# Mutating a minibinder against a tick glutathione S-transferase

The target was glutathione S-transferase from Ixodidae.

Target sequence: MALKIVMLLLSFRQINPFQKVPTINDSGFILYESVAIAYYLVNKYAPNSELYPKELKKRALVDQALSVVSTHIQPRFSAFSIPSFRTNKKPSAESRKEFEEGVLKAFNHVISDNSTFAVGEEVTLADIRLISLLACVVPLPDLFDPSKYPKVAAYYKRVSAKLPYFEELLRPHIDARNKFWASLE

Starting binder sequence: KLKELAREFGKSFQKALKRILKDLEKGKDGEKFHLVIKLILAIFFMPDTPGYYEFPPDDEEELELEEEEE

The two are predicted to dock like this:
């Protein structure tokens, strides 16, 4: 009767270092890929919500934003950040330039000029995907200058205000990231 | 530093996910929308956690998000 959602972070033998997390197990139904999981959860718990609009063009724009973040922005952020996490050294000037072009300017492009949120006047999966990655960037002075990207800064403020639990959920992780970046030589 | 950060992130993240699922099971219908957003936000944030993929928790604990049984 009550449904179970199991997020399985596989054991060492089951956690393939080249396979993606998270994975869920919903009573024997195994699903991975974070975007696919998000679709599943919206359809299961909020099927008629604005999180994933049914109107064709709005849905297409939500899907586009999700795809751009997953295939373009996220990999470039990882390419920028992971070397510093591994070496404890500041990013090179070349790496910062690639971060600027591939991440910061890309956020500026994906965020709508003509609407409150990424795809109109309501929060969608597009905004949740964007804010989750922006939380690794915007609140970190070593990575982000709000005077250089005022649209991105304003967007971050608008979405986090709409999601008041955002601070409670992510604050410990944001603080740990800020401490890390500030510590690099 | 990376191993220590990955361990702390993994434990904190697992704790947050368990709390969200518990709240989702006990939330009223109006609160389910809010809790679904929290869960999806946490799921999207996980791939951005540094070292999460390379340095899993030492105990190799699995994240299981289950409803409480009677």
């Amino acid at each position: 009767m009550a449904l179970k959602i199991v997020m399985l972070l596989l054991s060492f033998r089951q956690i393939n270092p080249f396979q993606k997390v998270p994975t869920i197990n919903d009573s024997g139904f195994i699903l991975y890929e974070s975007v696919a999981i998000a679709y599943y959860l919206v359809n299961k718990y909020a099927p008629n919500s604005e999180l994933y609009p049914k109107e064709l063009k709005k849905r297409a724009l939500v899907d586009q934003a999700l795809s751009v973040v997953s295939t373009h922005i996220q990999p470039r952020f990882s390419a920028f950040s992971i070397p510093s996490f591994r070496t404890n050294k500041k990013p090179s000037a070349e790496s910062r330039k690639e971060f600027e072009e591939g991440v910061l300017k890309a956020f500026n492009h994906v965020i709508s000029d003509n609407s409150t949120f990424a795809v109109g006047e309501e929060v969608t999966l597009a905004d949740i995907r964007l804010i989750s990655l922006l939380a690794c960037v915007v609140p970190l002075p070593d990575l982000f200058d709000p005077s250089k990207y005022p649209k991105v800064a304003a967007y971050y403020k608008r979405v986090s205000a709409k999601l008041p639990y955002f601070e409670e959920l992510l604050r410990p992780h944001i603080d740990a990231r800020n401490k890390f970046w500030a510590s690099l030589e | 530093k990376l191993k220590e950060l990955a361990r702390e992130f993994g434990k904190s993240f697992q704790k947050a996910l368990k709390r969200i699922l518990k709240d989702l099971e006990k939330g009223k219908d109006g609160e389910k929308f809010h809790l679904v957003i929290k869960l999806i936000l946490a799921i999207f944030f996980m791939p951005d956690t540094p070292g999460y993929y390379e340095f899993p928790p030492d105990d190799e604990e699995e994240l299981e998000l289950e409803e409480e049984e009677e």

Binding was never measured; all structures and outcomes here are computed predictions.

## Glu67Arg

Binder loop residue Glu67 lay against target Lys4. Per the model, Glu67Arg probably left recognition of the target intact, and the starting design was kept. The arginine found no steady partner. Since reversing the charge cost nothing evident, the original contact probably contributed little.

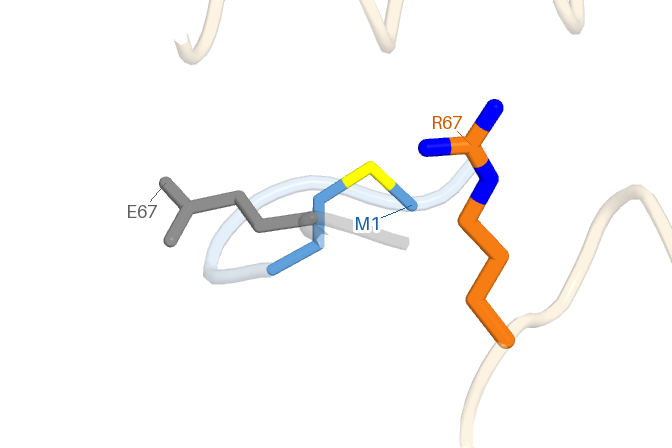
Glu67Arg near target Met1, with the old binder overlaid on the new pose; the old side chain is gray, the new one orange and target residues blue. Each close-up shows one of several predicted models, with close polar atoms joined by dashes; some don't hold up in repeat predictions, and the text doesn't count them.

## Glu62Asn/Glu69Phe

In the same binder loop, Glu62 touched target Leu9, and Glu69 formed a salt bridge with target Lys4. Carrying Glu62Asn/Glu69Phe, the binder was predicted to bind like the starting design, which was retained. Asn62 met target Leu8, while Phe69 rested on target Ile5 and Met7. The added nonpolar contact may have offset the lost salt bridge.

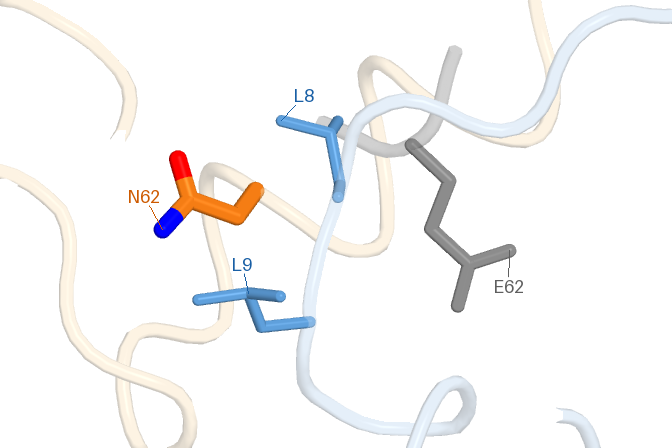
Glu62Asn beside target Leu8 and Leu9, with the old binder overlaid on the new pose.

## Ile20Lys/Pro56Ala

Neither Ile20, in the binder's first helix, nor Pro56, in its loop, had a steady target contact. Ile20Lys/Pro56Ala was likely a setback and was discarded. The model could not place the binder reliably, so contacts offered no explanation. Lysine may have disturbed the binder's own hydrophobic packing, or losing proline may have loosened the loop.

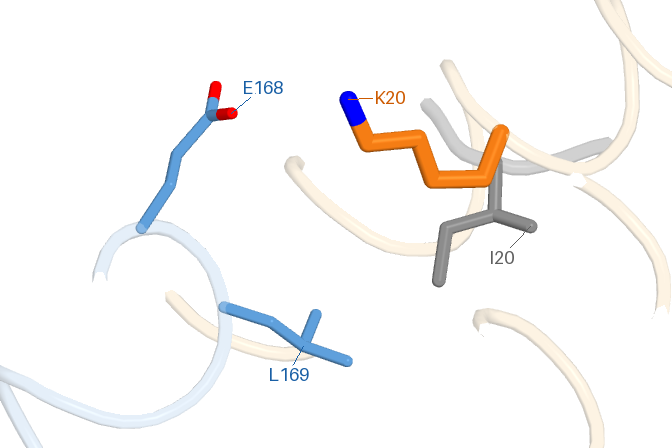
Ile20Lys with target Glu168 and Leu169.

## Ser12Gly/Pro50Leu

Ser12, in the binder's first helix, had no lasting partner, whereas loop residue Pro50 leaned on target Phe85. Ser12Gly/Pro50Leu left the predicted grip as it was, and was not adopted. Gly12 remained out of contact, and Leu50 only grazed target Leu10. Binder Tyr52 now reached target Ile82 and Phe85, perhaps substituting for the proline.

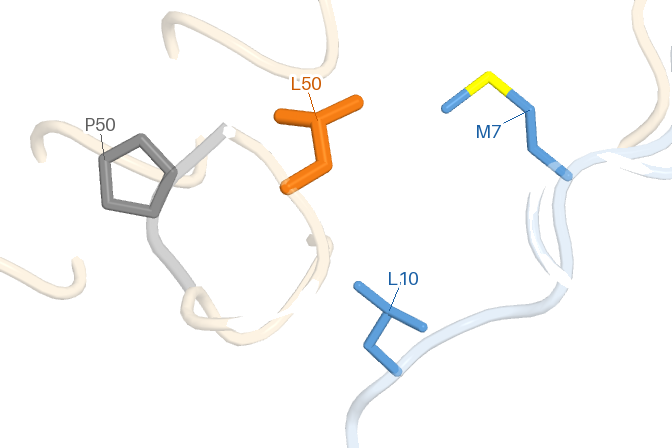
Pro50Leu with target Met7 and Leu10, the old binder overlaid on the new pose.

## Ile37Glu/Pro47Tyr

In the binder's second helix, Ile37 sat among target Leu51, Ile128, Leu163 and Tyr165, and Pro47 touched target Pro22. In terms of binding, Ile37Glu/Pro47Tyr presumably made the binder superior to the starting design, and it became the best design so far.

Glu37 kept all four neighbors and added a hydrogen bond to target Tyr165. Glutamate can lay its methylene groups against nonpolar residues while its tip accepts a hydroxyl's hydrogen bond. The larger Tyr47 kept target Pro22 and also reached Ser34 and Gln74, although binder Asp48 lost its hydrogen bonds to target Gln74 and Arg177. Either mutation, or both, could have supplied the gain.

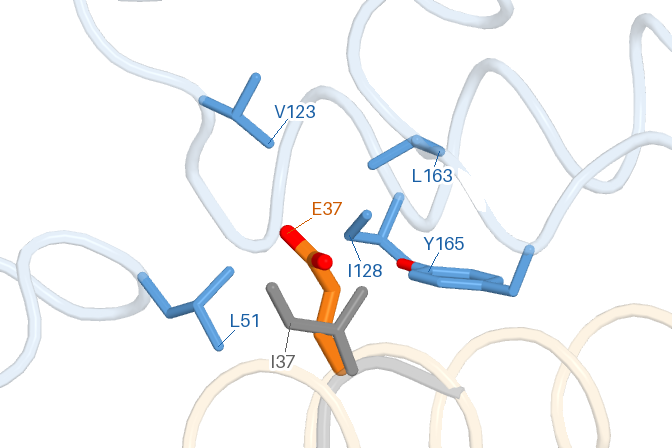
Ile37Glu among target Leu51, Val123, Ile128, Leu163 and Tyr165.

## Pro56Tyr/Glu64Arg

Binder Pro56 still lacked a steady contact, while its loop neighbor Glu64 now formed a salt bridge with target Lys4. According to the model, Pro56Tyr/Glu64Arg probably preserved recognition, and the best design so far was unchanged. The pose shifted: Tyr56 met target Met7, Arg64 had no stable partner, and binder Glu54 paired with target Arg86. The loop seemed to trade one modest contact for another.

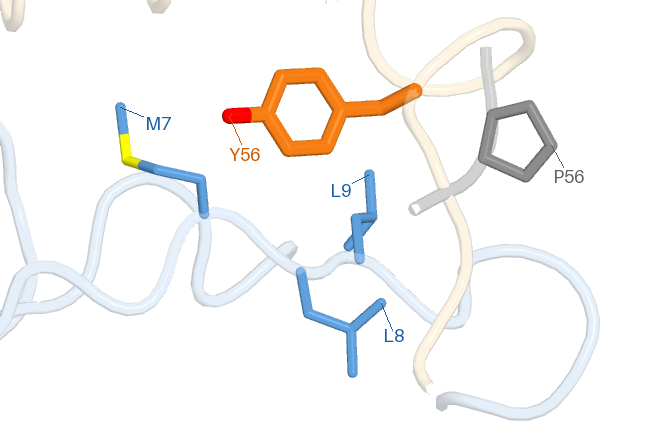
Pro56Tyr beside target Met7, Leu8 and Leu9.

## Leu2Tyr

Leu2, at the start of the binder's first helix, rested on target Phe85 and Phe180. With Leu2Tyr, the binder was predicted to bind better than the best design so far, and the mutation was carried forward. Tyr2 touched the same two phenylalanines, and its broad ring plausibly fitted them better than leucine had. New contacts from binder Tyr53 to target Val21 and binder Glu54 to target Arg86 may also have helped.

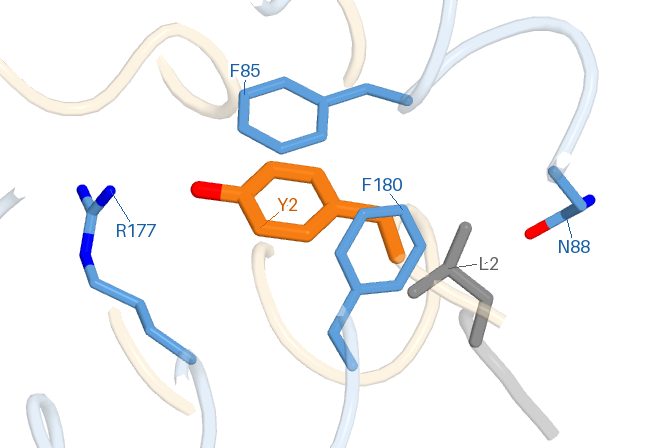
Leu2Tyr with target Phe85, Asn88, Arg177 and Phe180.

## Leu39Ile/Phe44Tyr

In the binder's second helix, Leu39 contacted target Leu41. Phe44 was enclosed by target Ser34, Val35, Ala38, Ile128 and Arg129, with a backbone hydrogen bond to Ser132. Leu39Ile/Phe44Tyr was likely a major setback and was rejected.

Tyr44 kept these contacts, but Ile39 scarcely reached target Leu41. Burying a hydroxyl in a snug, largely nonpolar pocket may have been costly, although the weaker packing of isoleucine could share the blame.

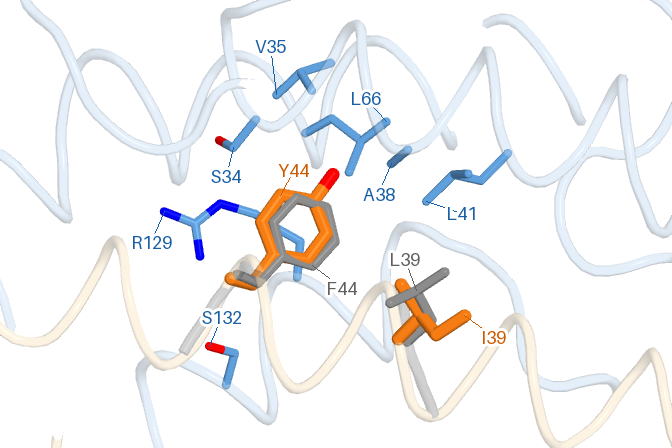
Leu39Ile/Phe44Tyr with target Ser34, Val35, Ala38, Leu41, Arg129 and Ser132.

## Tyr47Phe/Tyr53Phe

Binder Tyr47 touched target Val21, Pro22, Glu33 and Ser34, hydrogen bonding to the backbones of Pro22 and Glu33. Binder loop residue Tyr53 lay on target Val21. Tyr47Phe/Tyr53Phe removed both hydroxyls, and the modelled grip stayed much the same, so both tyrosines were kept. Phe47 contacted target Met7, Val21 and Pro22, and Phe53 remained on Val21. The rings apparently mattered more than their hydroxyls.

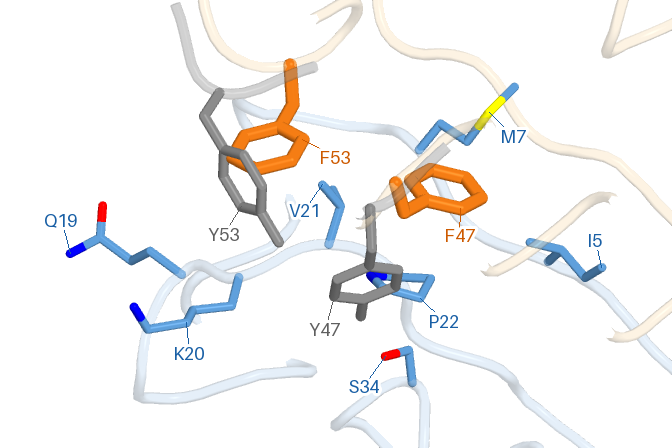
Tyr47Phe/Tyr53Phe with target Met7, Val21, Pro22 and Ser34.

## Lys1Ser

The binder's terminal Lys1 brushed target Asn88, Phe180 and Ser183. For binding, Lys1Ser presumably left the binder on par with the best design so far, and it was not adopted. Ser1 brushed only target Asn88. Such light contacts at a chain end probably offered little to lose.

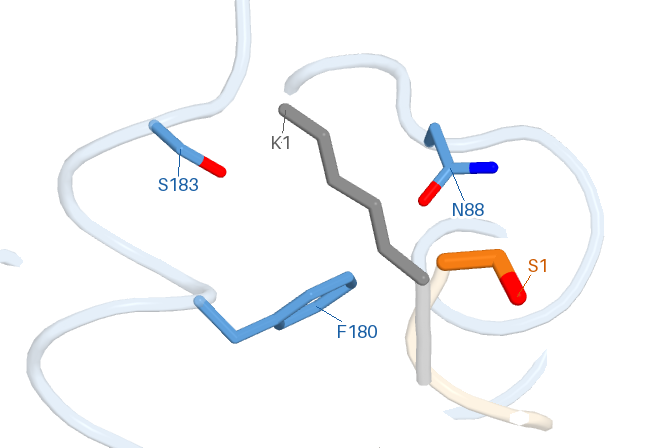
Lys1Ser near target Asn88, Phe180 and Ser183.

## Phe33Tyr/Pro50Ala

Phe33, in the binder's second helix, had no steady contact at this stage, while binder Pro50 lay against target Ile82 and Phe85. Per the model, Phe33Tyr/Pro50Ala probably left recognition intact, and the best design so far stood. In a shifted pose, Tyr33 met target Ser49, Ala50 skimmed target Val21, and binder Lys38 formed a salt bridge with target Glu168. As with leucine earlier, replacing Pro50 seemed tolerable, possibly because other contacts compensated.

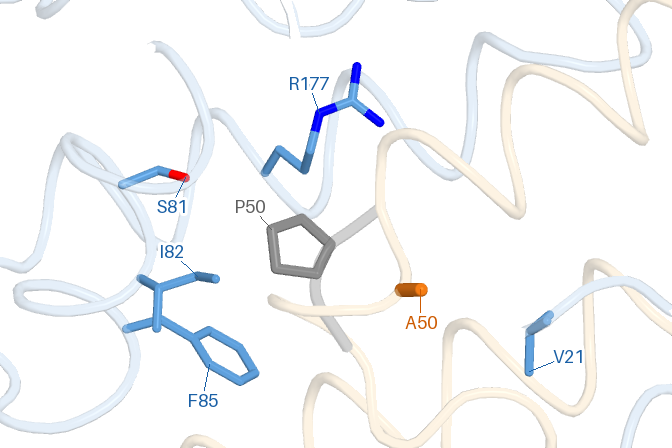
Pro50Ala with target Val21, Ile82 and Phe85.

## Glu37Tyr

Binder Glu37 contacted target Leu51, Ile128 and Tyr165, hydrogen bonding to the last. Carrying Glu37Tyr, the binder was expected to bind far worse than the best design so far, so glutamate stayed.

Tyr37 kept target Leu51 and Ile128 and reached Leu163 and Pro164, but lost Tyr165. Further along the helix, binder Phe44 and Phe45 lost their backbone hydrogen bonds to target Ser132. A site that had accommodated isoleucine and glutamate may have been too cramped for a ring, which could have unseated the helix.

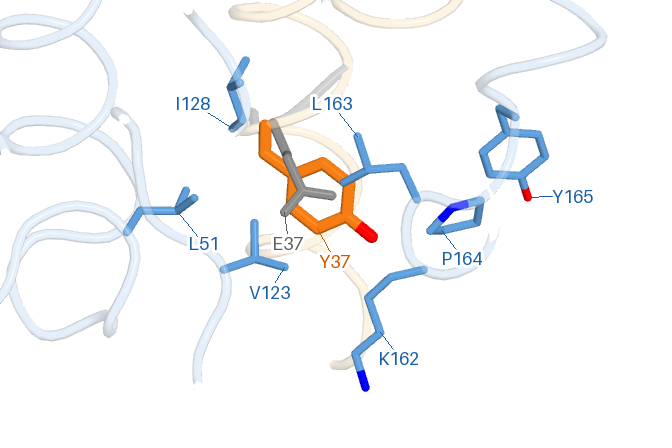
Glu37Tyr among target Leu51, Ile128, Leu163, Pro164 and Tyr165.

## Ile43Val/Phe45Pro

In the binder's second helix, Ile43 touched target Ser34 and Ile37. Phe45 lay against target Ser132, Ala135, Cys136, Leu170, His173 and Arg177, with a backbone hydrogen bond to Ser132. Ile43Val/Phe45Pro was likely a severe setback and was dropped.

No reliable pose emerged. Proline removes the aromatic ring and lacks the amide hydrogen a helix needs, making it the stronger suspect, though the shorter valine was not tested separately.

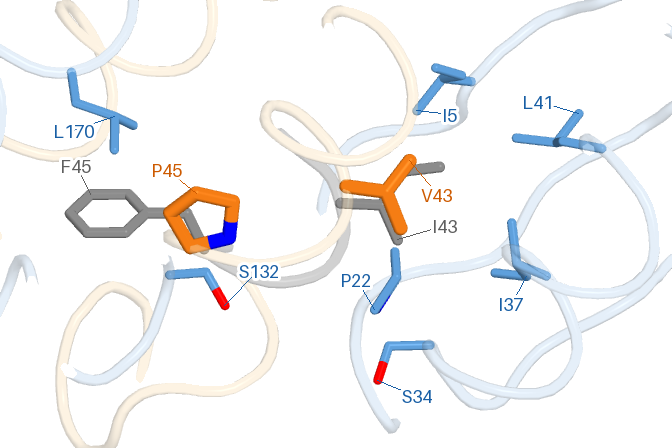
Ile43Val/Phe45Pro with target Pro22, Ser34, Ile37, Ser132 and Leu170.

## Leu17Met/Leu21Thr/Glu25Gln/His34Leu

Along the binder's first helix, Leu17 grazed target Ile5, Leu21 touched target Leu3 and Lys4, and Glu25 touched target Ala2. In its second helix, His34 met target Pro164. Leu17Met/Leu21Thr/Glu25Gln/His34Leu tightened the predicted grip, and this variant became the best design so far.

Met17 settled on target Ile5, Thr21 retained target Leu3, and Gln25 contacted target Ala2 and Leu3. Leu34 covered target Tyr165 as well as Pro164. Flexible methionine and nonpolar leucine may have fitted these hydrophobic surfaces better, but no single mutation could be credited.

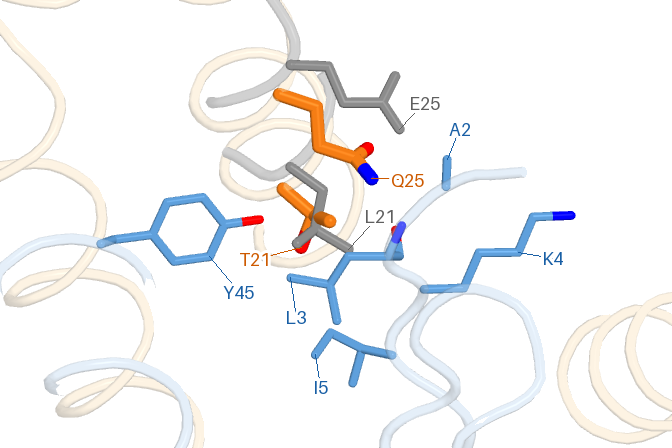
Leu21Thr and Glu25Gln beside target Ala2, Leu3, Lys4, Ile5 and Tyr45.

## Pro57Lys/Glu64His

In the binder's loop, Pro57 lightly touched target Leu9, and Glu64 brushed target Lys4 and Val6. In terms of binding, Pro57Lys/Glu64His presumably made the binder superior to the best design so far, and both mutations were kept. Lys57 had no steady partner, and His64 only grazed target Met7 and Leu9. These contacts did not explain the gain.

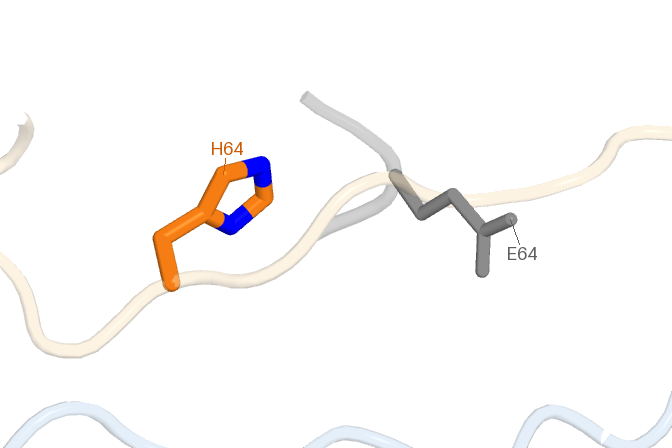
Glu64His, with the old binder overlaid on the new pose and no target residue close enough to draw.

## What the predictions favor

The best design overall combined Ile37Glu/Pro47Tyr, Leu2Tyr, Leu17Met/Leu21Thr/Glu25Gln/His34Leu and Pro57Lys/Glu64His. It had a confidently modelled interface and was predicted to bind far better than the starting design.

Final binder sequence: KYKELAREFGKSFQKAMKRITKDLQKGKDGEKFLLVEKLILAIFFMYDTPGYYEFPKDDEEELHLEEEEE

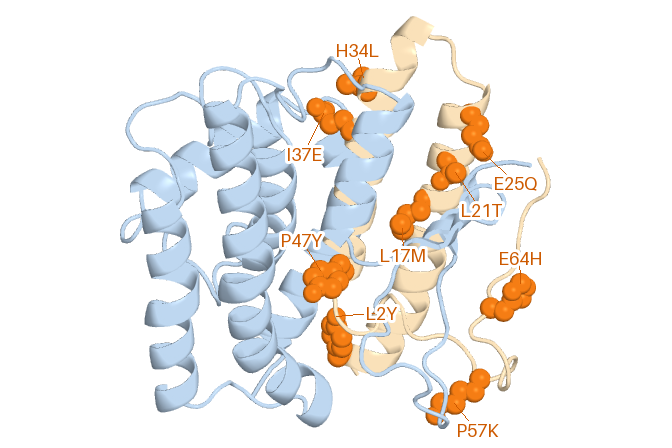
The final complex, with the target pale blue, the binder pale orange and side chains that differ from the start as orange spheres.

The predictions favor an intact, largely hydrophobic second helix as the binder's core contact. Its Ile40 and Leu41, never mutated, covered target Ala38, Leu125, Ile128 and Phe166. Phenylalanine suits binder position 44, beside target Val35 and Ile128, and position 45, against target Cys136, Leu170 and His173. Position 37 favors glutamate, a slim side chain able to hydrogen bond to target Tyr165, while position 47 accepts either tyrosine or phenylalanine.

On the binder's first helix, the predictions favor tyrosine at position 2, against target Phe85 and Phe180, with Phe9 and Phe13 covering the region around target His173. Binder positions 1, 50, 62, 67 and 69 appear permissive, and loop salt bridges to target Lys4 dispensable.

The clearest thing to avoid is a bulky ring at binder position 37. Proline at 45, a hydroxyl on the ring at 44 and lysine at 20 are also suspect, although each was tested only alongside another mutation.